Editing a nanobody against a ChsH2 OB-fold protein

The target was a ChsH2 C-terminal OB-fold domain-containing protein from Pseudomonadota.

Target sequence: MTEPVESPLAIYRRHLGRGELAYQYDPVSGRAVFYPRVAEAGRSGLEWRISRGLGSVYATTAIGTRDGGEYNVALIDLDEGFRMMSRVEGLPANEVRIGTRVQVRMRASESDGVLPVFDPVAG

Starting nanobody, numbered sequentially rather than by an antibody scheme: QVQLQESGGGLVQPGGSLRLSCAASGDADSVQFLGWYRQSPGKQRELVATILFLGITHHVYSVKGRFTISRENAKNAWYLQMNSLKPEDTGVYYCHALLSDSSESWGQGTQVTVSS

Computed backbone of the complex, before any changes:
Amino acid sequence: MTEPVESPLAIYRRHLGRGELAYQYDPVSGRAVFYPRVAEAGRSGLEWRISRGLGSVYATTAIGTRDGGEYNVALIDLDEGFRMMSRVEGLPANEVRIGTRVQVRMRASESDGVLPVFDPVAG
Amino acid sequence: QVQLQESGGGLVQPGGSLRLSCAASGDADSVQFLGWYRQSPGKQRELVATILFLGITHHVYSVKGRFTISRENAKNAWYLQMNSLKPEDTGVYYCHALLSDSSESWGQGTQVTVSS
């Protein structure tokens, strides 16, 4: 018998492997919490939830690459009330706008495993 | 709330190294990601590097291979190791955090001067 308790990061990554964007919910505050692990002082009983994956771009920036290309890094406000850093694909990096509606998609990466990214949605 | 305090800035010759530190106090376990930004004289504040809770880092091209962002969880501290410094790296360096409740916090900055 190995470890009896799975770490929050391991839980988050397992959900990513299933195509799910997991977050935590604090029933005491009634607010979504987004990071894979924390026991903040005074907090208890965080519940895991699965996001519907819909959100809006809150902030965005384009980052240049060695080859002269660009990719996007964005802060995404998920409809469940949490914010995360990710990237928006399916548009040129400099065409991603604040307020763009997006939906999560899981992208397999050999170096980083399964990562959530976001695509623009028609509405 | 989280309070951020930068340290480690100073005067250094080109080719030299500095290690910037960002110490978080208050609810530091709520930091979802941290970034280092810099502001050169007469320019807007620009991103230098970020580190996410998964350990994924991003570095802008102008510092890639020279600067490394890292985190020391036991001390609620983040670092920017700056090697092979150039005069164009001169500026005020700020740390910036996004917290789990979606609020943001900025440090007050530390001066880095690279003079030839």

All structures and binding effects described here were computed, not measured.

The first trial, Ile56Asn + Glu104Arg, was predicted to hurt binding. In the binder's CDR2 loop, Ile56 had rested against target Leu115, while Glu104 in CDR3 had only grazed target Tyr58 and Arg83. The variant could not be placed reliably, so the loss of a hydrophobic contact was only a possible cause. The starting design remained the template, the best design so far and the base for further edits.

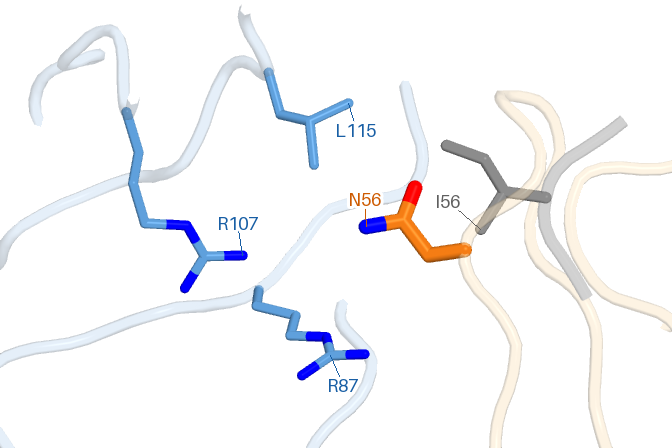
Ile56Asn near target Arg87, Arg107 and Leu115, with the old side chain gray, the new one orange and target residues blue. Throughout, dashed lines are the polar contacts of just the one model drawn; the discussion ignores those that don't recur across predictions.

The Ile56Val + Glu104Met variant was a better predicted binder than the template and replaced it. Binder Val56 kept the contact with target Leu115 and added Asp112, while binder Met104 settled against target Tyr58. Nonpolar side chains may have suited both sites, flexible methionine being a good partner for an aromatic ring, though neither edit could be credited alone.

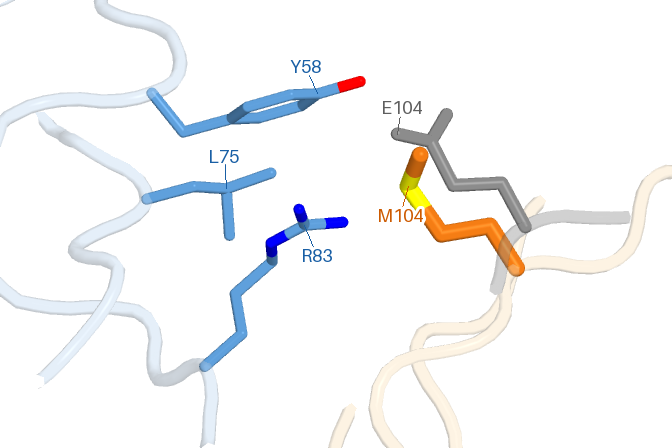
Glu104Met beside target Tyr58, Leu75 and Arg83.

Under Phe53Gly + Ser100Asp, interaction with the target was expected to be strongly disfavoured, and the template stood. Phe53 in CDR2 had nestled among target Leu9, Tyr12, Tyr35 and Pro36, and Ser100 in CDR3 had shared a backbone hydrogen bond with target Phe34. No dependable structure emerged, but glycine would presumably have left that largely hydrophobic patch unfilled.

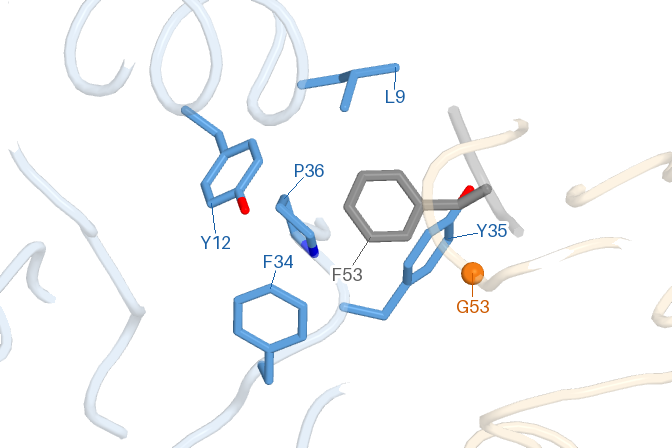
Phe53Gly among target Leu9, Tyr12, Phe34, Tyr35 and Pro36.

It seemed from the modelling that Leu52Tyr + Ser100Leu bound far less strongly than the template, so neither edit was kept. Leu52 in CDR2 had touched target Met85, and binder Ser100 had bonded to the backbone of target Phe34. Both replacements were bulkier and might have crowded the interface, but the variant's placement was too uncertain to tell.

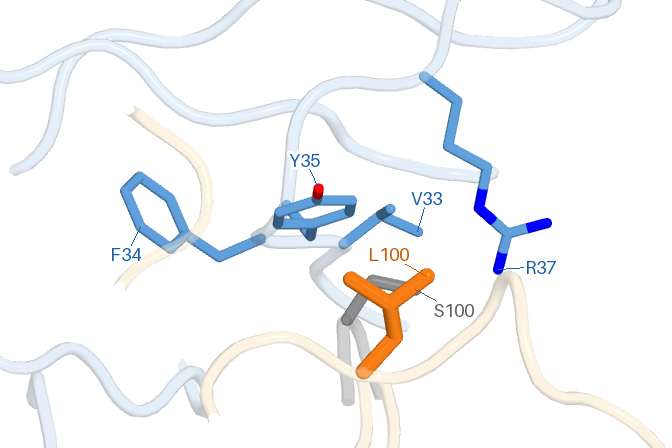
Ser100Leu beside target Val33, Phe34, Tyr35 and Arg37.

Given Phe33Thr + Ser100Asp, the binder was predicted to bind far better, and it became the template. Thr33 in CDR1 touched target Met85, as phenylalanine had. Binder Asp100 kept the backbone bond to target Phe34, lay against Val33 and Tyr35, and formed a salt bridge with Arg37. Elsewhere, the backbone of binder Asp29 bonded to that arginine, and binder Asp27 no longer sat near the like charge of target Glu40. Charge pairing plausibly helped, although Ser100Asp had not been enough alongside Phe53Gly.

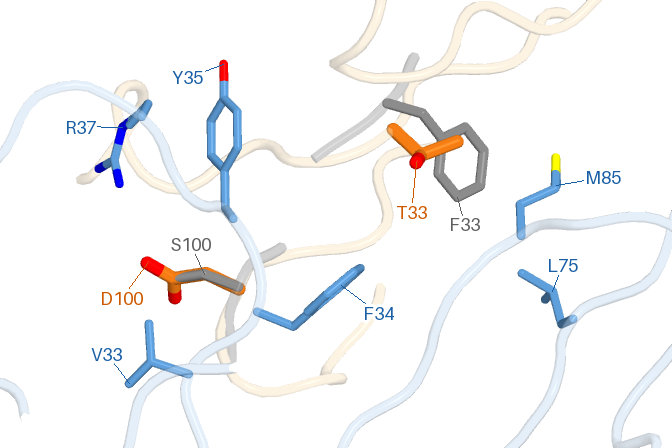
Ser100Asp and Phe33Thr with target Val33, Phe34, Tyr35, Arg37 and Met85.

The binder with Leu98Ile + Asp100Pro fell far short of the template in predicted binding and was dropped. Leu98 in CDR3 had leaned on target Arg83 and Met84. The new geometry was unresolved, but proline lacks both a charge and a backbone NH, so it would have forfeited the salt bridge to target Arg37 and perhaps the bond to Phe34.

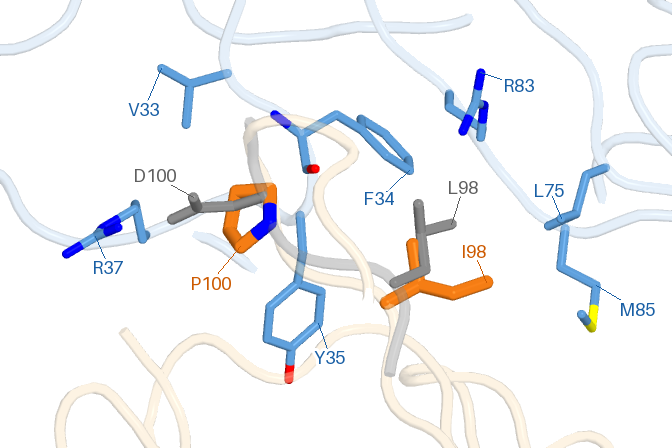
Asp100Pro and Leu98Ile with target Phe34, Arg37, Arg83 and Met85.

The next trial, Phe53Lys + His59Val, greatly hurt computed binding and left the template unchanged. Binder Phe53 had contacted target Leu9, Tyr12, Phe34, Tyr35 and Pro36, whereas lysine retained only Tyr35. Position 59 in CDR2 was peripheral before and after. Exchanging an aromatic ring for a charge in a hydrophobic patch looked the likelier cause, although neighbouring contacts also slipped.

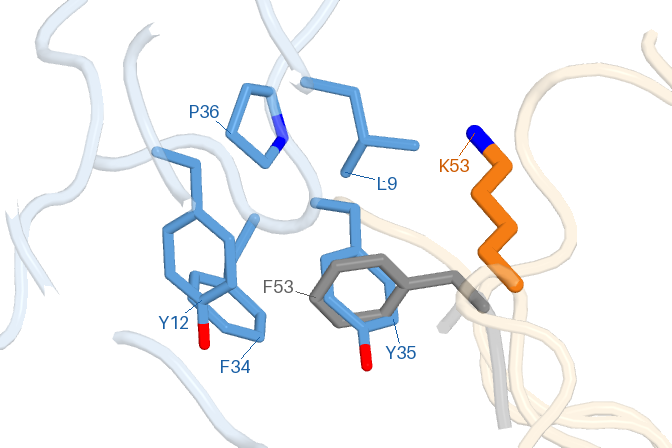
Phe53Lys among target Leu9, Tyr12, Phe34, Tyr35 and Pro36.

The Leu52Lys + His59Arg variant was modelled as a far worse binder than the template and was discarded. Binder Leu52 had met target Met85, while binder His59 had merely brushed target Ile63. Added positive charge may have been unwelcome on an arginine-rich target surface, but there was no trustworthy structure to confirm this.

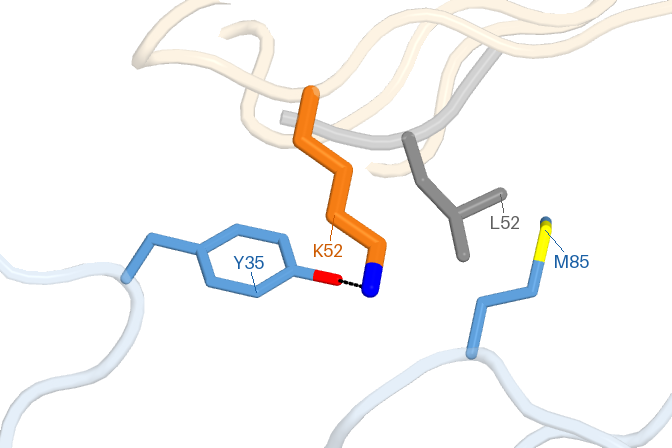
Leu52Lys near target Tyr35 and Met85.

Under Leu54Asp + Asp100Val, the interaction was predicted to be disfavoured, so the template stayed. Leu54 in CDR2 had covered target Leu9 and Tyr12; aspartate instead made a hydrogen bond through its backbone to target Arg13. Binder Val100 fitted against target Val33, Phe34 and Tyr35 and kept the backbone bond, but could not pair with Arg37. Either the lost hydrophobic cover or the lost salt bridge could have explained the decline.

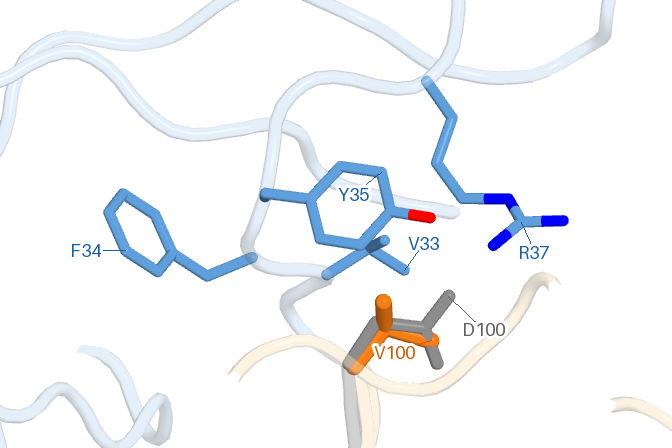
Asp100Val beside target Val33, Phe34, Tyr35 and Arg37.

In the calculations, Leu98Gly + Asp100Leu appeared to bind much less strongly than the template, and it went no further. Glycine removed the binder side chain that had met target Arg83 and Met84, and leucine removed the charge facing target Arg37. A more flexible CDR3 might also have contributed, although no reliable bound arrangement was found.

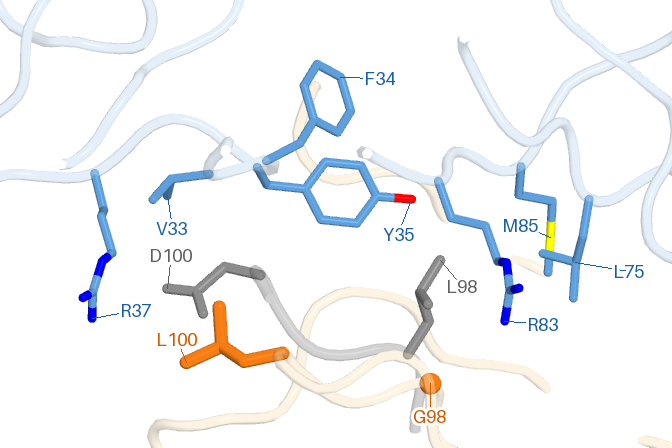
Asp100Leu and Leu98Gly with target Phe34, Arg37, Arg83 and Met85.

Given Leu52Asp + His58Asn, the binder was expected to bind better, and both edits entered the template. His58 in CDR2 had hydrogen-bonded to target Tyr71; asparagine bonded to target Arg87 instead and stayed against Val73. Binder Asp52 lost leucine's contact with target Met85 and found no consistent partner, so its contacts did not explain the gain. Negative charge may have suited this basic surface better than the earlier tyrosine or lysine. The backbone of binder Asp29 also gained a bond to target Tyr35.

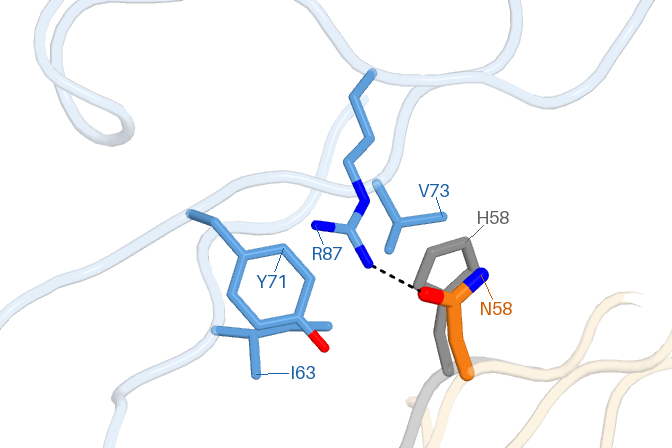
His58Asn with target Ile63, Tyr71, Val73 and Arg87.

The binder with Gln32Leu + Phe53Leu underperformed the template by a wide predicted margin and was set aside. Gln32 in CDR1 had hydrogen-bonded to the backbone of target Phe34 and Arg83, which a leucine side chain cannot do. At binder position 53, leucine offered no ring to target Tyr12, Phe34 and Tyr35. Both losses were plausible causes, but the modelled complex was too uncertain to interpret.

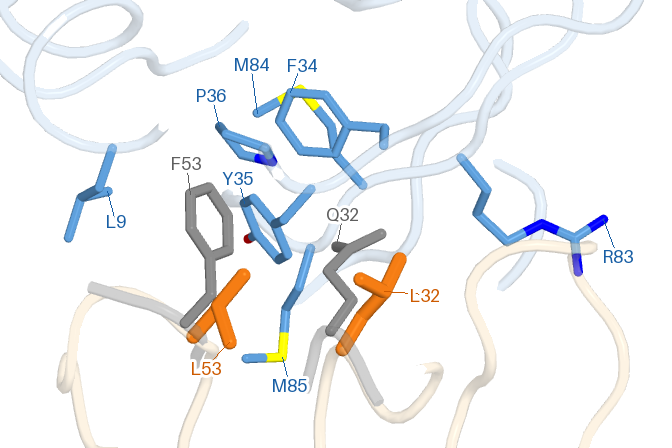
Gln32Leu and Phe53Leu with target Leu9, Phe34, Tyr35 and Arg83.

Restoring starting residues with Asp100Ser + Met104Glu was computed to hurt binding greatly, and the template held. Binder Ser100 kept the backbone bond to target Phe34 and touched Arg37, but without a salt bridge. Binder Glu104 gave up methionine's contact with target Tyr58 and formed a salt bridge with Arg83. That new charge pair apparently could not make up for what was lost.

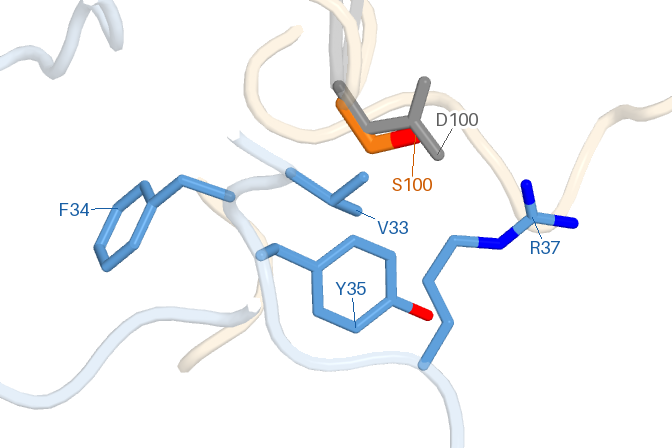
Asp100Ser beside target Val33, Phe34, Tyr35 and Arg37.

The Ser30Arg + Ser102Thr variant was predicted to be about as good a binder as the template, which was retained. Ser30 in CDR1 had skimmed target Tyr35 and Arg37; arginine brought a like charge near Arg37, whose salt bridge with binder Asp27 disappeared. In CDR3, Thr102 lost serine's side-chain bond to target Arg83 but kept its backbone bond and pressed against Phe82 and Arg83. Gains and losses may have cancelled.

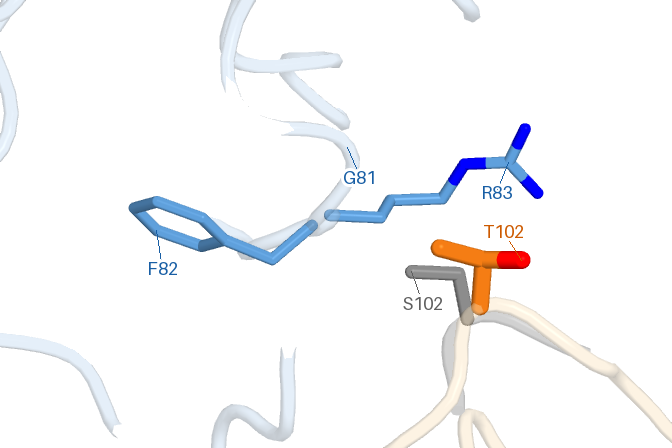
Ser102Thr beside target Gly81, Phe82 and Arg83.

Under Asn58Asp + Asp100Thr, the modelled interaction was disfavoured, and neither edit was carried forward. Binder Asp58 turned the hydrogen bond with target Arg87 into a salt bridge. Binder Thr100 kept its backbone bond and touched target Phe34, Tyr35 and Arg37, but lost the charge pairing. Again, a salt bridge elsewhere seemed a poor substitute for the one made by binder Asp100.

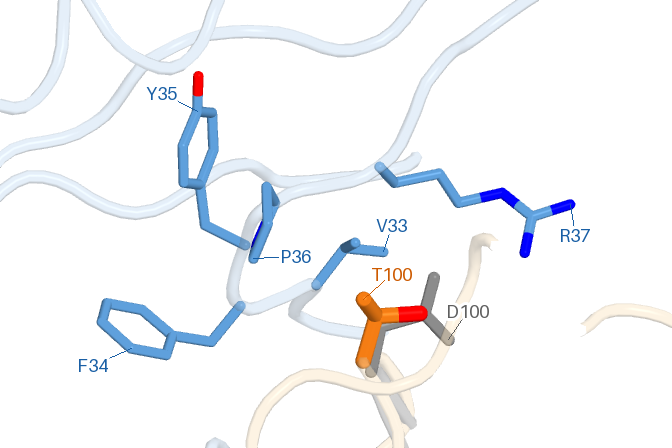
Asp100Thr beside target Val33, Phe34, Tyr35, Pro36 and Arg37.

It seemed from the prediction that Val56Ile + Asn58His bound about as strongly as the template, which stayed in place. Binder Ile56 met target Asp112 and Leu115 just as valine had. Binder His58 remained against target Val73 and bonded to Tyr71 in place of Arg87, which suggested a roughly even exchange.

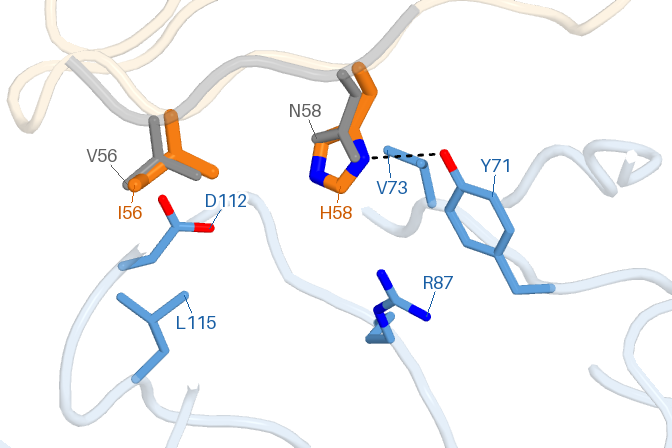
Asn58His and Val56Ile with target Tyr71, Val73, Arg87, Asp112 and Leu115.

The best design overall carried Phe33Thr + Leu52Asp + Ile56Val + His58Asn + Ser100Asp + Glu104Met and was predicted to bind far better than the start, with a confidently modelled interface.

Final sequence: QVQLQESGGGLVQPGGSLRLSCAASGDADSVQTLGWYRQSPGKQRELVATIDFLGVTNHVYSVKGRFTISRENAKNAWYLQMNSLKPEDTGVYYCHALLDDSSMSWGQGTQVTVSS

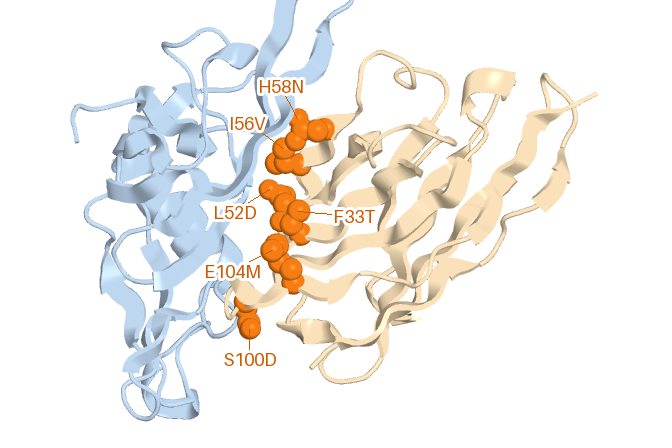
The whole final complex, with the target pale blue, the binder pale orange and side chains that differ from the start as orange spheres.

Because edits came in pairs, the preferences at single positions remained inferences. The predictions favoured a binder with aromatic Phe53 against target Leu9, Tyr12, Phe34 and Tyr35, and with acidic Asp100 pairing with target Arg37 while bonding to the backbone of Phe34. They also favoured keeping binder Gln32 for its hydrogen bonds to the target backbone, and binder Leu54 and Leu98 for their nonpolar contacts.

Around these anchors, the favoured binder had threonine at 33 against target Met85, methionine at 104 against target Tyr58, and aspartate at 52 despite its lack of a direct partner. Valine or isoleucine served at binder position 56, and hydrogen-bonding asparagine or histidine at 58. The predictions argued against removing the binder's ring at 53, putting tyrosine or lysine at 52, or giving up the negative charge at 100, even in return for a salt bridge elsewhere.